# Designing a minibinder for 4-hydroxy-4-methyl-2-oxoglutarate aldolase

The target is 4-hydroxy-4-methyl-2-oxoglutarate aldolase from Burkholderiales.

Target sequence: MTFATADISDDDPDASRWCDAGLLDFGQRRTFWGQAVTLRVRDDHRAGIPICLEPGHGKVLVIDGHGSRGIALFGGTMASIAVRNGWAGAIVFGAIRDAREMATCELGVKALCTTPRSATVAAPFARDIAVRFGGVTFEPGDWVYADADGILVRDTEYRPAPFVYPG

Starting minibinder: MTKETYEQLAELFSQFDEKELDKVMEIMDEKMEKEVEKLAKENGTEPEDNMEVLVYEVNMENPSELIEFVEKLKKEIKS

Predicted complex (target, then binder):
Amino acid sequence: MTFATADISDDDPDASRWCDAGLLDFGQRRTFWGQAVTLRVRDDHRAGIPICLEPGHGKVLVIDGHGSRGIALFGGTMASIAVRNGWAGAIVFGAIRDAREMATCELGVKALCTTPRSATVAAPFARDIAVRFGGVTFEPGDWVYADADGILVRDTEYRPAPFVYPG
Amino acid sequence: MTKETYEQLAELFSQFDEKELDKVMEIMDEKMEKEVEKLAKENGTEPEDNMEVLVYEVNMENPSELIEFVEKLKKEIKS
Repeated sequence: MTFATADISDDDPDASRWCDAGLLDFGQRRTFWGQAVTLRVRDDHRAGIPICLEPGHGKVLVIDGHGSRGIALFGGTMASIAVRNGWAGAIVFGAIRDAREMATCELGVKALCTTPRSATVAAPFARDIAVRFGGVTFEPGDWVYADADGILVRDTEYRPAPFVYPG
Repeated sequence: MTKETYEQLAELFSQFDEKELDKVMEIMDEKMEKEVEKLAKENGTEPEDNMEVLVYEVNMENPSELIEFVEKLKKEIKS
């Protein structure tokens, strides 16, 4: 599917919510989309690993890390697993690491920043719950669309109207 | 996977530091490569064509086997 978030916004402005978290692109894929799988963490990325091990089927992992900038919540190992298993991307409200490796990974990755630091202490996590950042709520199964202009979130899949020949 | 299976795996992975985790993932990758090649030979297909099926079989149909495997790796790596 080919899209631009600006076009989706213009076509259906009330159905599309803009995530204004100011996230940067780190993955090789700069345009990506899919249904959200949500995860909330506190400076411990390891709860995301078994999610990446699942068949992705073009889904997008949405990680609410509370905007923490000091400990990576996604890295090159998770990205490699996610690509192998068919994930479309990750949207991280927090830091990532291994940015050089991610730049060549066929995955969409949006995040706040980078850090070389990784988790040292196990921390609480919750999967498949609503997460909120950038002024929007991501529910499990919401449709997310990301490109250079940003991230749109929708309850339903974006479907442009089919062209119908006058008959 | 079920919520219970996910939580067990998440708790298991949280017990590895980053060096241990690198080793766990290396071992798991090697195991997957061997299984993909085996499945491709059995089906007369390319290894790449069988990865989705293998991911489904390992992670979705038989999650207790994945948990047991990671627990075994934990014992081996931390011994």

All structures and binding outcomes here are computed predictions, not laboratory measurements.

## Helices 1 and 2 and the loop between them

The first mutant is D22E, in the binder's helix 2, where the aspartate only grazes the target's T77. The change is predicted to be harmless, and the starting design stays. The longer glutamate brushes the target's T77 and R97, probably too lightly to matter.

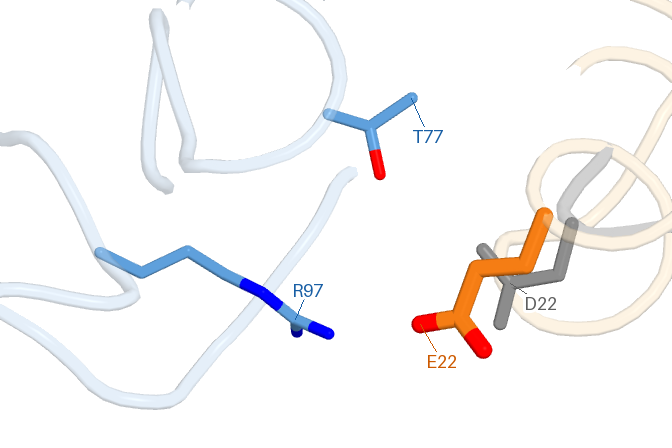
D22E beside the target's T77 and R97, with the old side chain in gray, the new one in orange and target residues in blue. Here and below, any dashes link polar atoms that lie close in one sampled model; the description keeps to bonds found in a majority of the models.

A10V alters a helix 1 alanine that rests on the target's A47 and F125. Predicted binding is about the same, so A10 remains. Valine also reaches the target's P50, while polar contacts elsewhere come and go. There seems to be room for a larger side chain, but little reward.

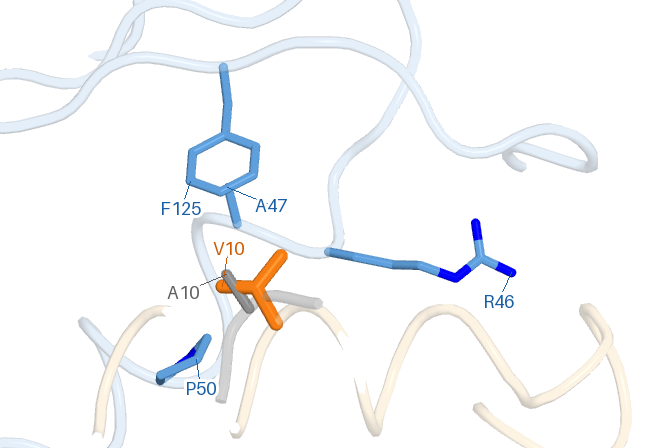
A10V with the target's R46, A47, P50 and F125.

F16Q falls in the loop after helix 1, where the phenylalanine's backbone hydrogen-bonds to the target's R46. This mutant is predicted to bind far worse and is dropped. Glutamine keeps that bond, and the small shifts elsewhere hardly explain the loss. The ring may support the binder's own fold.

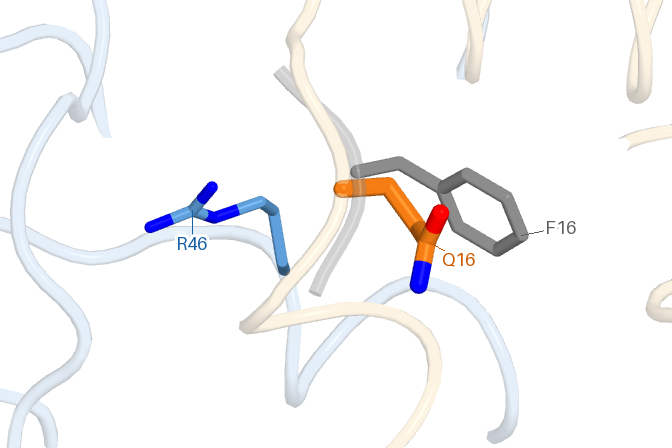
F16Q next to the target's R46.

In S14A/F16W/L21A, all three original residues meet the target's R46: S14 and F16 through backbone hydrogen bonds, S14 and L21 through packing. L21 also lies against the target's I49. The combination is predicted to be harmful and is discarded. Both backbone bonds survive, but the alanines no longer pack against R46, and A21 scarcely reaches I49. Thinner packing is a plausible cause, though the tryptophan could also contribute.

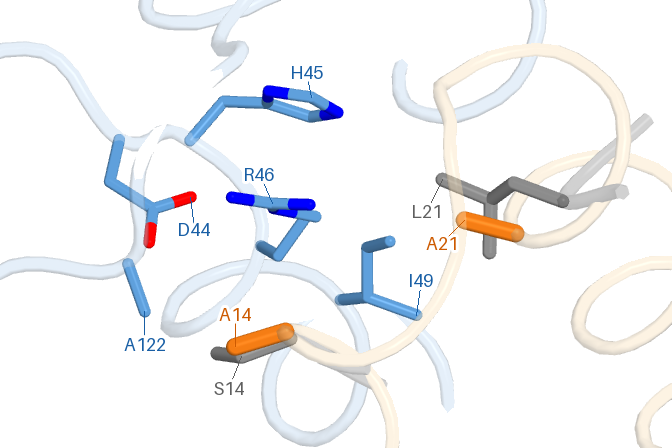
S14A and L21A near the target's H45, R46 and I49.

## The surface from I49 to N85 on the target

N59T, in helix 3, replaces an asparagine that leans on the target's L53 and hydrogen-bonds to its backbone. The mutant is predicted to bind better and becomes the best design so far. Threonine gives up the hydrogen bond and packs against the target's L53 and E54. A compact side chain with a methyl group may suit this partly greasy spot better than an amide.

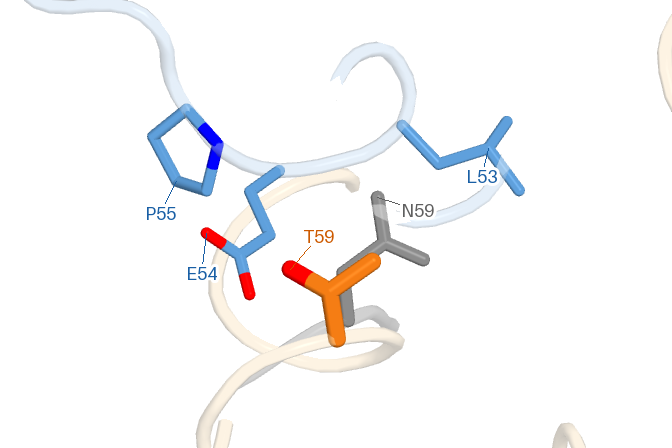
N59T with the target's L53, E54 and P55.

D29M/V55A/L66F spans three helices. D29 forms a salt bridge with the target's R84, V55 sits on its P55 and N85, and L66 makes no lasting contact with it. Together the mutations are predicted to be helpful, and all three join N59T in the best design so far.

M29 trades the salt bridge for packing on the target's I81, A55 keeps the valine's partners, and F66 reaches the target's L53. The binder's E52 also picks up the target's N85 and H57 backbone. Covering more hydrophobic surface probably helps, but no one mutation can be given the credit.

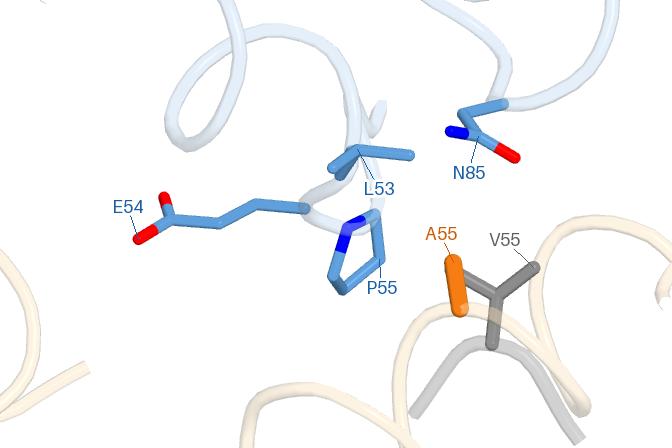
V55A with the target's L53, E54, P55 and N85.

M25L changes a helix 2 methionine lying across the target's I49, T77 and I81. It is predicted to be harmless, with no gain, so methionine stays. Leucine loses I81 but holds the other two, which apparently is enough.

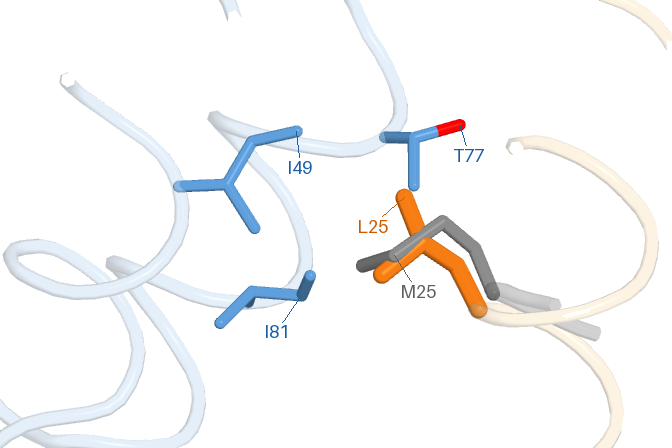
M25L with the target's I49, T77 and I81.

Next comes M29L/E33D/A55L. M29 packs against the target's I81, E33 pairs with its R84, and A55 touches its P55 and N85. This mutant is predicted to bind worse and is set aside. Each new residue keeps those partners, and L29 adds R84. Nearby, however, the binder's M51 leaves R84, and its E52 loses N85 and the H57 backbone, bonding to H57 in another way. The bulkier L55 may be nudging helix 3, although the other mutations cannot be ruled out.

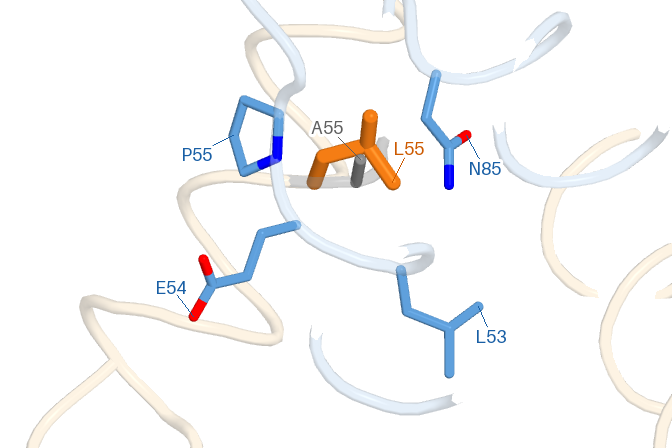
A55L with the target's L53, E54, P55 and N85.

F66Y adds a hydroxyl to the helix 4 ring that rests on the target's L53. The addition is predicted to be harmful, so F66 is kept. Tyrosine still packs on L53, and the contacts show no clear cause. Its hydroxyl may be partly buried without a hydrogen-bonding partner.

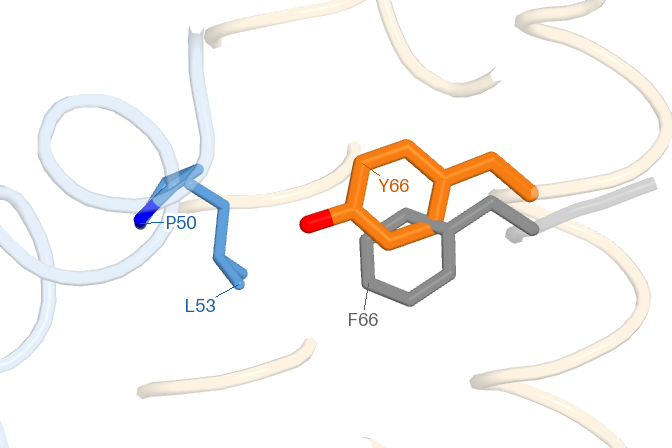
F66Y with the target's P50 and L53.

## Helices 2 and 3

D22E returns, now in the best design so far, where D22 has no stable contact with the target. Predicted binding is again essentially unchanged, and the aspartate stays. Glutamate finds no steady partner either, as fits a position on the fringe of the interface.

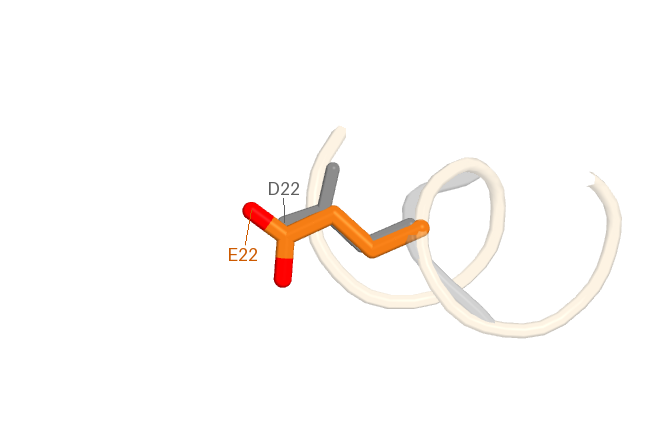
D22E, with no target residue near enough to be drawn.

In M28W/M32I/E52V, M28 packs against the target's L53 and M32 just skims it. E52 hydrogen-bonds to the backbone of the target's H57 and lies along its N85 and G86. The mutant is predicted to bind far worse and is rejected.

W28 makes only glancing contact with L53, I32 loses touch, and V52 swaps the glutamate's partners for the target's R84. The binder's A55 and M60 lose packing too. Damage both around L53 and along helix 3 could account for the large drop, though the mutations' shares are unknown.

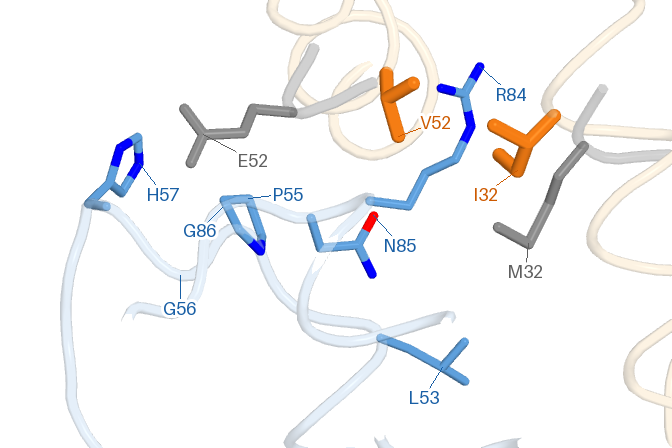
E52V and M32I with the target's L53, P55, H57, R84, N85 and G86.

M51R replaces a helix 3 methionine that leans on the target's R84. It is predicted to be harmless but no improvement, so M51 remains. The new arginine still packs against R84, despite bringing like charges close together. Flexible side chains may keep their carbon chains in contact while water screens their charged tips.

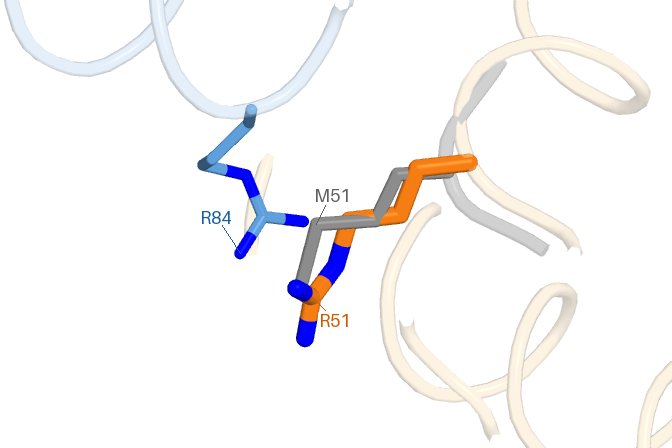
M51R beside the target's R84.

## Helix 1 and the contacts around the target's L53 and H57

Y6H/M25N/F66I begins with a helix 1 tyrosine that nestles among the target's A47, P50, I51, F125 and R127 and hydrogen-bonds to the A47 backbone. M25 covers the target's I49, T77 and I81, and F66 meets its L53. The set is predicted to be harmful and is not kept.

H6 preserves the hydrogen bond and adds one to R127, but stops packing on A47. N25 retains only T77, and I66 hardly reaches L53. Lost hydrophobic contact at some or all of these sites likely outweighs the added polar bonds.

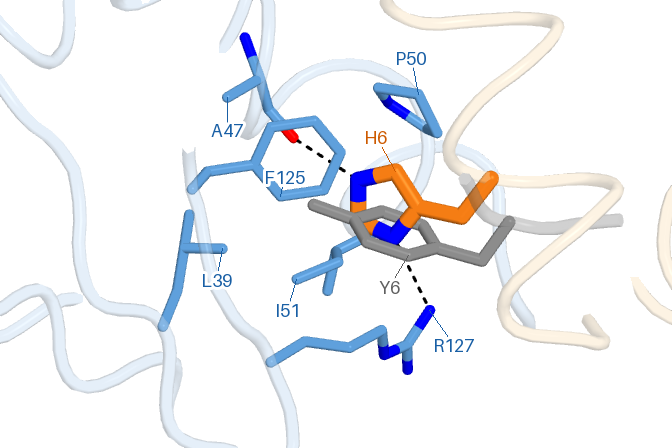
Y6H among the target's A47, P50, I51, F125 and R127.

L9Q/A55V/F66Y alters residues that rest on the target's P50 (L9), its P55 and N85 (A55), and its L53 (F66). The mutant is predicted to bind far worse and is abandoned. Q9 and Y66 keep their partners, while V55 exchanges N85 for the target's E54. The binder's M1 loses its backbone bond to E54 and its packing on P50, and E52 lets go of the H57 backbone.

F66Y alone is predicted to cost less, so the other mutations probably add to the harm. Glutamine may be too polar for the proline ring, or valine may crowd helix 3.

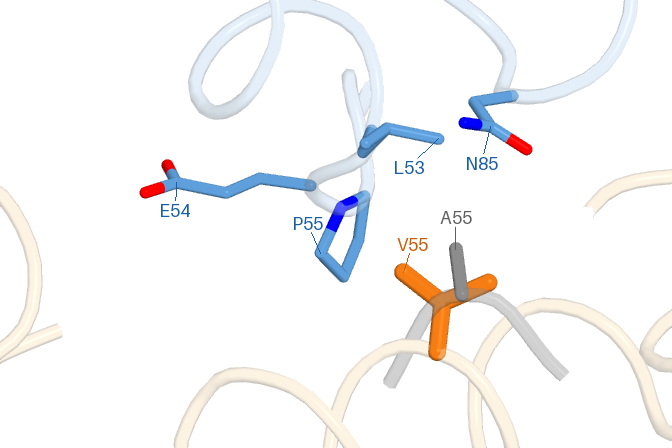
A55V with the target's L53, E54, P55 and N85.

E52N shortens and neutralizes the glutamate that bonds to the target's H57 backbone and packs on its N85 and G86. This is predicted to be harmful, so E52 stays. Asparagine makes no such bond and only brushes the target's P55 and N85. As in the mutant carrying E52V, the binder's A55 loses N85 and its M60 loses P55, which suggests that glutamate's reach helps seat helix 3.

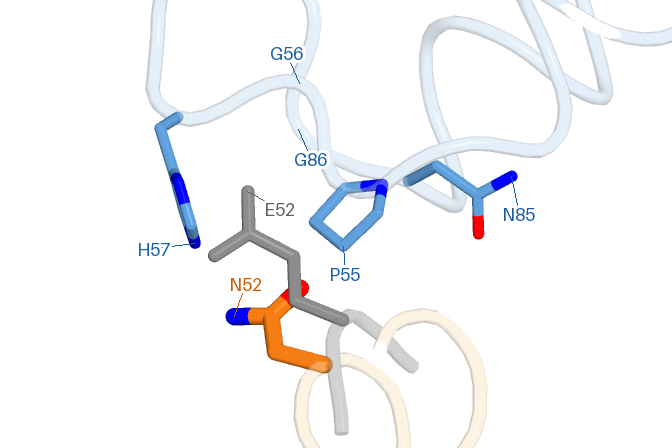
E52N with the target's P55, G56, H57, N85 and G86.

## The whole interface

The best design overall is D29M/V55A/N59T/L66F. It is predicted to bind far better than the starting design, with a confidently modelled interface.

Final sequence: MTKETYEQLAELFSQFDEKELDKVMEIMMEKMEKEVEKLAKENGTEPEDNMEVLAYEVTMENPSEFIEFVEKLKKEIKS

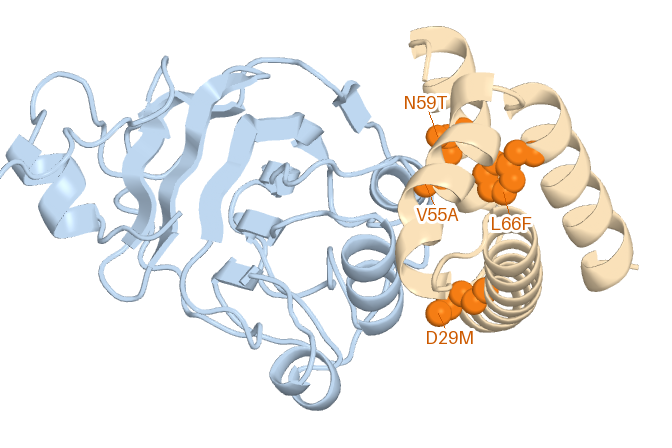
The final complex, with the target in pale blue, the binder in pale orange and the side chains that differ from the start as orange spheres.

The predictions favor hydrophobic cover for the target's I49, P50, L53 and I81, supplied by the binder's L9, F13, L21, M25, M28, M29 and F66, with the aromatic Y6 tucked between the target's A47 and R127. Position 25 accepts methionine or leucine, while position 66 prefers phenylalanine to tyrosine.

Along helix 3, they favor threonine over asparagine at 59, the long glutamate at 52 and, on evidence from combined mutations only, a small alanine at 55. Around the edge, the modelled binder pairs E18 and E33 with the target's R97 and R84, and holds its R46 through the backbone at 14 and 16. Binder positions 10, 22 and 51 tolerate the changes tried.

The clearest mutations to avoid are F16Q, F66Y and E52N, each predicted to weaken binding on its own. The combined mutants also argue, less directly, against shrinking the binder's hydrophobic contact residues or making them polar, and against extra bulk at 28 or 55.